Side-chain replacements in a minibinder against a bacterial winged helix-turn-helix transcriptional regulator

Target sequence: MRTEEVFKALADPNRRKILKLLKQGSLAAGEIAKAFPITKGSLSHHFNVLKAADLIRPERRGQSIVYSLNTTVFEDVAALFMDLFQAEEKKGGINEAPQEEPARDSADGRRVRRRGGDGP

Starting minibinder, 67 residues: RNELLEALLKNFDDPSEAAGVLATFKDIFRDIKTDPEAEKAIAAFDKLIEEFAKNGDPEEVFRRLLQ

This is the structural model for those sequences.
């Protein structure tokens, strides 16, 4: 369910700017507020939307809340885009042909390791 | 599958908004990951951003890419 909430959370230019500010590291809510000509209430709403989409993580630091990016969400979205283009390749997409063979080592006895794990 | 397309269509009536969102993801993702797998994702983002910037219709862009 995060995919739709993630894009919905990014549909606002202010929320996109918040994320770009956090690229350099975590920032306190007050520091982020300096970059925006909006009310504290509106900014707090933006933080809540971003938190609900799991795009940012709050951390208490003394009297302040500090926000940082949740990198896992960005990786998850990138994987969705990659999956989209891989599905296209089965019909002559934009990339090289995918491997259709069972791309797992369970039966191939590659066993890679000491487990003797020729099972799945 | 179509989950990505539906999310974009529901949230973006304006192709420049969709392009802006994709550019934001690309910019942040590039700073987070620098391995070769990330370069494939960057290329996918770039392709979508370019198509949205040229065509202006998110549904048509996705239909073309998914064909």

All structures and outcomes here were computed, not measured, with each effect judged at the predicted binding interface.

1. The first round made the binder replacements G20->E/K40->R/A44->L, and the predicted effect on affinity was beneficial. In helix 3, alanine 44 had reached only target F85, whereas leucine spanned F81, M82 and F85. Binder R40 lay against target M82 as the lysine had, and E20 in helix 2, like the glycine, only grazed target R16. Fuller coverage of a hydrophobic patch was the likeliest explanation, although no replacement was tested alone. This variant became the running best.

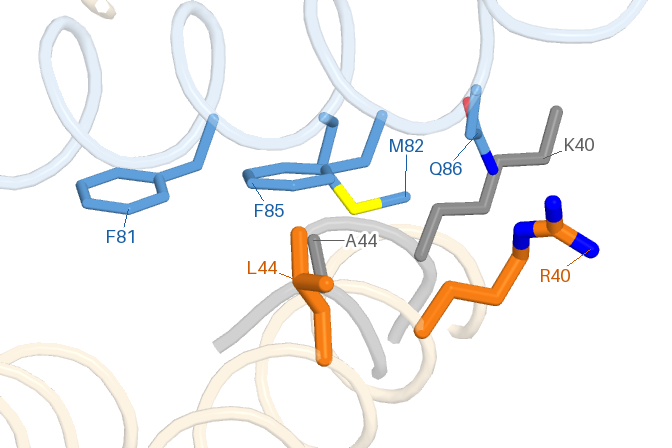
A44->L and K40->R near target F81, M82, F85 and Q86, with old side chains in gray, new ones in orange and target residues in blue. In every panel, a dashed line is a polar contact in that particular model; the text follows the consensus of the predictions, so the two can differ.

2. The Q67->S variant was predicted to keep about the affinity of the running best. The binder's terminal glutamine had only brushed target E88, and serine made no lasting contact. Elsewhere, binder A7 and R40 slipped off target T3 and M82, respectively. The glutamine side chain seemed to contribute little, but with nothing gained, it stayed.

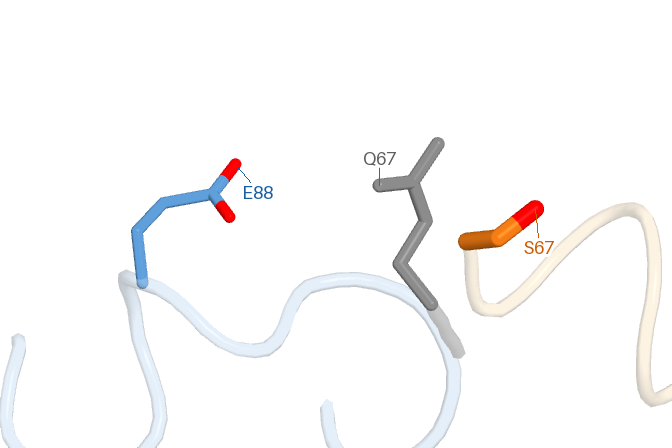
Q67->S shown with target E88.

3. For R1->W/K10->R/F29->M/F62->R, the computed verdict was affinity-reducing. Binder W1 found target L84, R10 formed a salt bridge with target E4, and M29 added target F74 to the contacts with E75 and A78. In helix 4, however, F62 had rested on target F85, and arginine made no stable contact in its place. Trading an aromatic ring for a charge beside a hydrophobic surface may have outweighed the additions. The whole set was dropped.

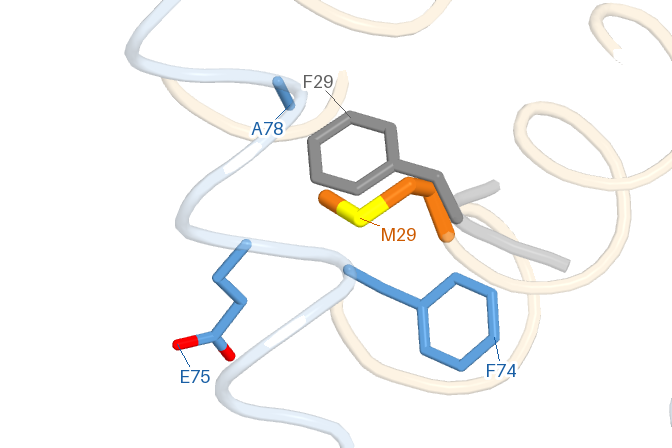
F29->M shown with target F74, E75 and A78.

4. Taken on its own, L5->F appeared binding-neutral in the prediction. Leucine at this position in binder helix 1 had scarcely reached target L84, and phenylalanine got no better hold. Extra hydrophobic bulk apparently offered little at the fringe of the interface, so L5 remained.

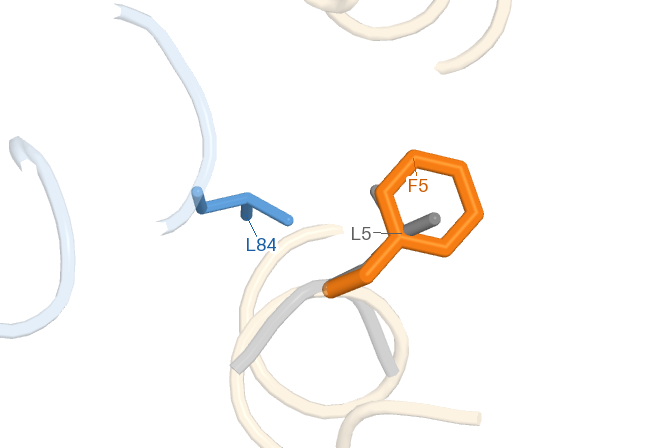
L5->F near target L84, with the old binder laid onto the new pose.

5. In modelled binding, the L8->F/V21->T/A41->V/Y45-for-F45 variant was greatly improved. In helix 1, binder F8 took over the leucine's contacts with target F7 and F81, putting a ring against two other rings. In helix 3, V41 reached target A78 as well as M82, while Y45 kept target F81 but gave up A78. Binder T21 stayed on target L10. Tighter filling around the target's phenylalanines and A78 was a plausible cause, though the credit could not be divided. All four replacements entered the running best.

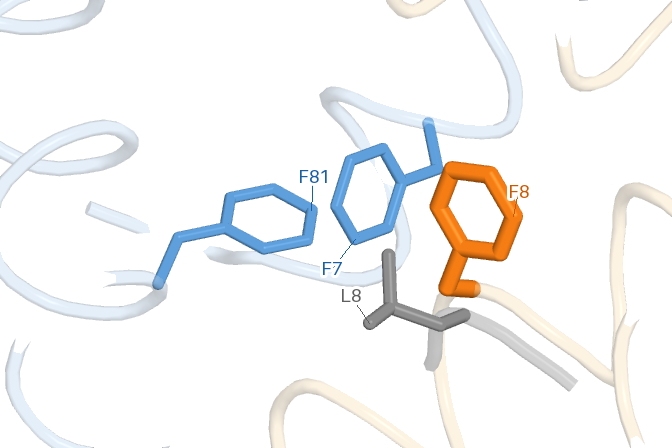
L8->F near target F7 and F81, with the old binder laid onto the new pose.

6. Applied to the running best, L4->M/D27->E/I28->R/L66->I strongly disfavored predicted binding. The variant could not be placed reliably on the target, so only the old contacts were informative. Binder L4 had sat among target F7, L80, F81 and L84, L66 on target L84 and F85, and D27 in a salt bridge with target K23. Binder I28 had lain against target L19, K23 and F74, where arginine would bring a positive charge to a largely nonpolar site beside a lysine. That made it a suspect, but an unproven one, and the set was discarded.

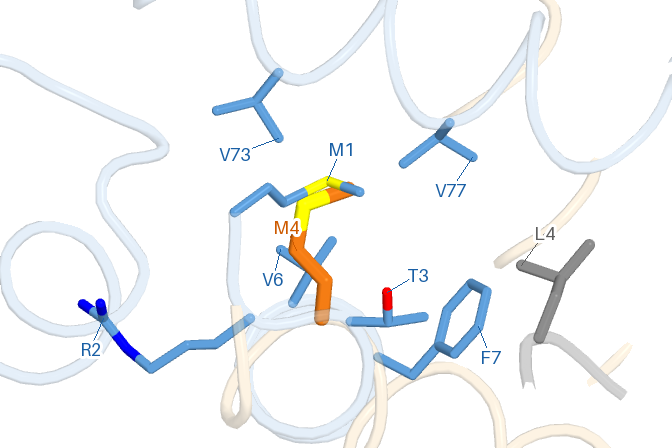
L4->M near target M1, R2, T3, V6, F7, V73 and V77, with the variant laid onto the earlier design's pose.

7. With K10->R alone, essentially no effect on affinity was expected. The lysine in binder helix 1 had both leaned on target E4 and paired with its charge. Arginine preserved the salt bridge, and binder N11 gained a hydrogen bond to the same glutamate. Either positive side chain seemed to serve, which also made this replacement an unlikely cause of the loss in round 3. Lysine was retained.

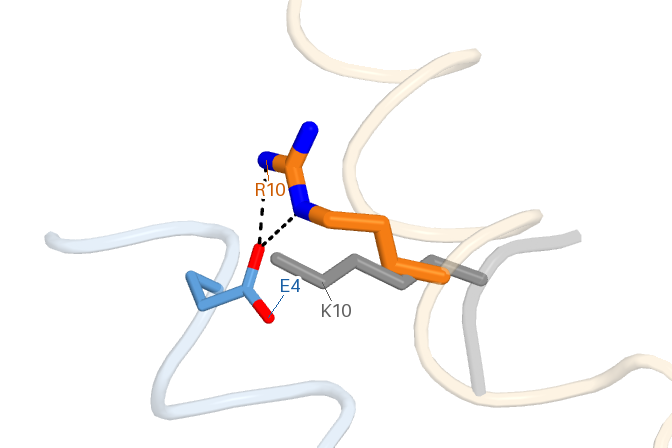
K10->R shown with target E4.

8. The F25->L variant was predicted to gain affinity for the target. The phenylalanine in binder helix 2 had contacted target V6, F7, L10, F74 and V77, and leucine kept only L10, F74 and V77. Nearby, binder T21 gained a hydrogen bond to target R16 as binder E20 moved off that residue. The smaller side chain may have let the helix seat more comfortably, so that fit mattered more than reach. L25 was carried forward.

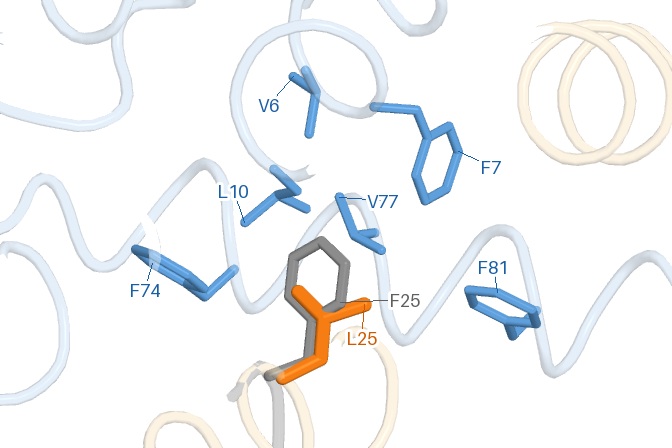
F25->L shown with target V6, F7, L10, F74, V77 and F81.

9. L48->S was computed to be strongly affinity-reducing. The leucine in binder helix 3 had packed against target F81 and F85, which serine could hardly reach. The loss also spread, with binder F8 and F62 leaving target F81 and binder L4 leaving target L84. A small polar side chain probably left a hole in a cluster whose members supported one another. L48 stayed.

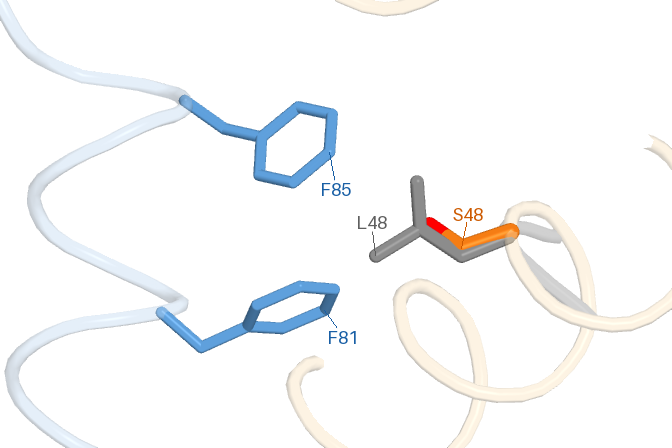
L48->S shown with target F81 and F85.

10. Taken together, E3->Q/L4->E/L44->H/L48->I appeared to disfavor binding heavily in the model. Binder position 3 lost its contact with target T3. Glutamate at binder position 4 touched target T3 and L80 but gave up F7, F81 and L84, and binder H44 also lost target F81. Binder I48 still met target F81 and F85, although its different branching might have fitted less well. Putting charged and polar groups where leucines had covered F81 was the most plausible cause, and none of the replacements was kept.

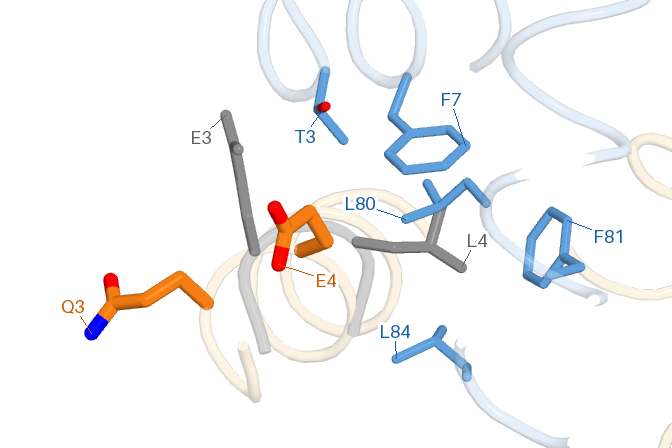
L4->E and E3->Q shown with target T3, F7, L80, F81 and L84.

11. As for predicted binding, the D27->E/R40->N/F62->V variant was severely impaired. Binder E27 kept the salt bridge to target K23 and added packing against K20 and K23, while position 40 remained marginal to target M82. The conspicuous change was at binder position 62, where phenylalanine had covered target F81, L84 and F85 and valine held none of them. This echoed round 3 and suggested that the ring mattered, though neither round isolated it. The running best stood.

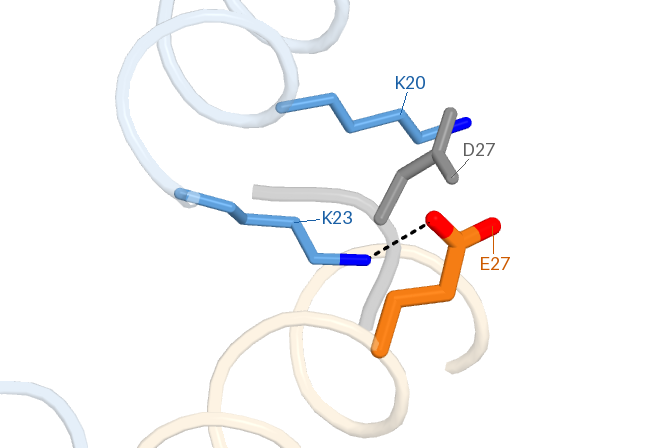
D27->E shown with target K20 and K23.

12. Introduced into the running best, A7->S/K10->P/R40->A/L48->Q was predicted to disfavor binding sharply. Binder S7 kept the alanine's contacts with target T3, E4 and F7, and A40 was as peripheral as the arginine. Proline at binder position 10 abolished the salt bridge to target E4 and could have distorted helix 1. Binder Q48 still reached target F81 and F85 but set a polar amide against them, and binder L44 lost F81. Either the proline or the glutamine could have explained the decline, and the set was rejected.

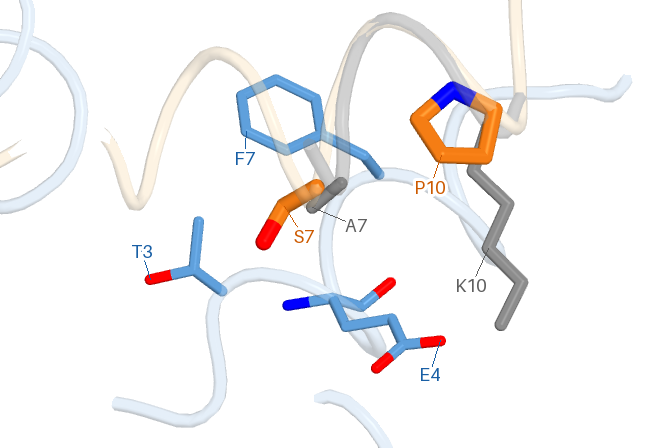
A7->S and K10->P shown with target T3, E4 and F7.

13. For F8->Y, the expected effect on affinity was highly detrimental. The binder's tyrosine met target F7 and F81 just as phenylalanine had, and the only contact lost was the hydrogen bond from binder T21 to target R16. That hardly explained so large a drop. Since both leucine and phenylalanine had been accommodated here, the hydroxyl may have been crowded or buried without a partner. F8 was kept.

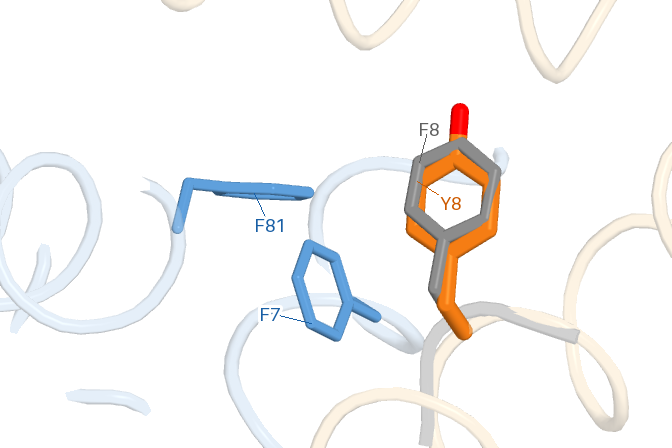
F8->Y shown with target F7 and F81.

14. The L66->Q variant was predicted to lose much of its affinity for the target. Both side chains, near the end of binder helix 4, lay against target L84 and F85, so the contacts alone did not account for the result. Presumably the amide was costly to strip of water and gained little from these nonpolar neighbors. Leucine remained.

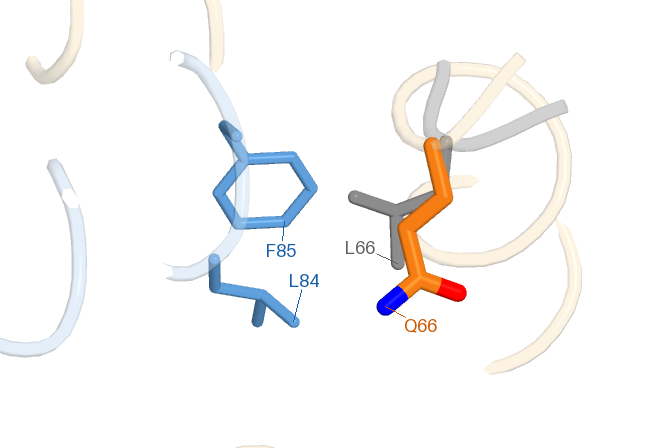
L66->Q shown with target L84 and F85.

15. F29->Y came out of the calculation as about affinity-neutral. Either ring in binder helix 2 rested on target E75 and A78. Unlike at binder position 8, a hydroxyl was tolerated, perhaps because the surroundings next to a glutamate were more polar and open to water. It brought no advantage, and F29 stayed.

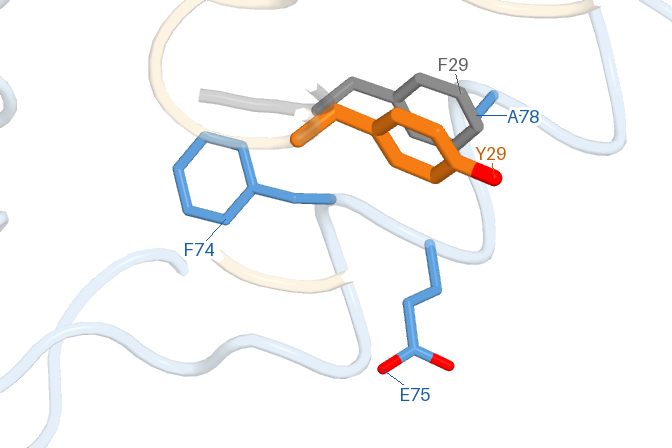
F29->Y shown with target F74, E75 and A78.

16. By itself, F12->I appeared to favor binding in the prediction. In the loop after binder helix 1, phenylalanine had touched target F7, L10 and A11, and isoleucine kept F7 and A11. Binder E20 returned to target R16, while binder T21 lost its hydrogen bond there. These contacts gave no clear reason for the gain, though a compact side chain may have suited the loop better. I12 was adopted.

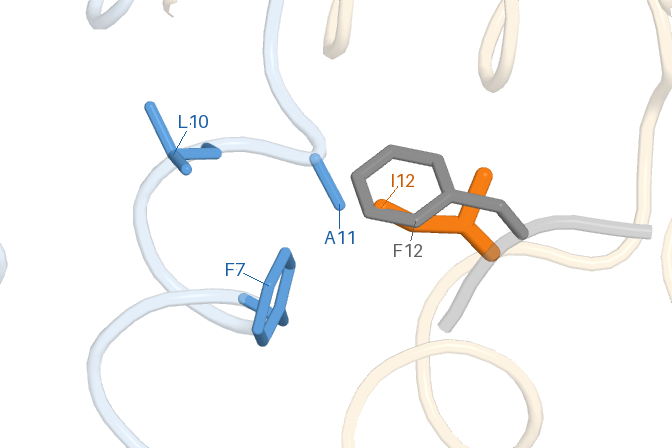
F12->I shown with target F7, L10 and A11.

The best design overall combined the replacements from rounds 1, 5, 8 and 16. It had a confidently modelled interface and was predicted to bind far better than the starting design.

Final sequence: RNELLEAFLKNIDDPSEAAETLATLKDIFRDIKTDPEAERVIALYDKLIEEFAKNGDPEEVFRRLLQ

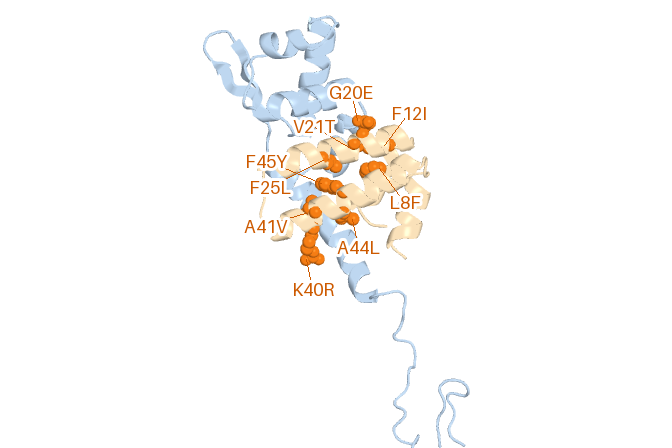
The whole final complex, with the target in pale blue, the binder in pale orange and side chains that differ from the start as orange spheres.

The predictions favored, above all, close nonpolar coverage of target F7, F81, L84 and F85. Single replacements gave the firmest support to binder F8, L48 and L66, while grouped ones pointed to L4, L44 and F62. Binder V41 and Y45 lined the same surface but were never tested separately. Against target L10, F74 and V77, the models preferred leucine to phenylalanine at binder position 25, and against target F7 and A11 they preferred isoleucine at position 12. Binder I28 covered target L19 and F74.

Around this core, the modelled complex paired complementary charges: binder K10 with target E4, where arginine did equally well, binder E17 with target R16, binder D27 and D31 with target K23, and binder R40 with target E89. The replacements tried alone at binder positions 5, 29 and 67 made little difference. The predictions argued against polar groups in the hydrophobic cluster, even a single hydroxyl at position 8, and, less certainly, against losing the ring at position 62, arginine at 28 or proline in helix 1.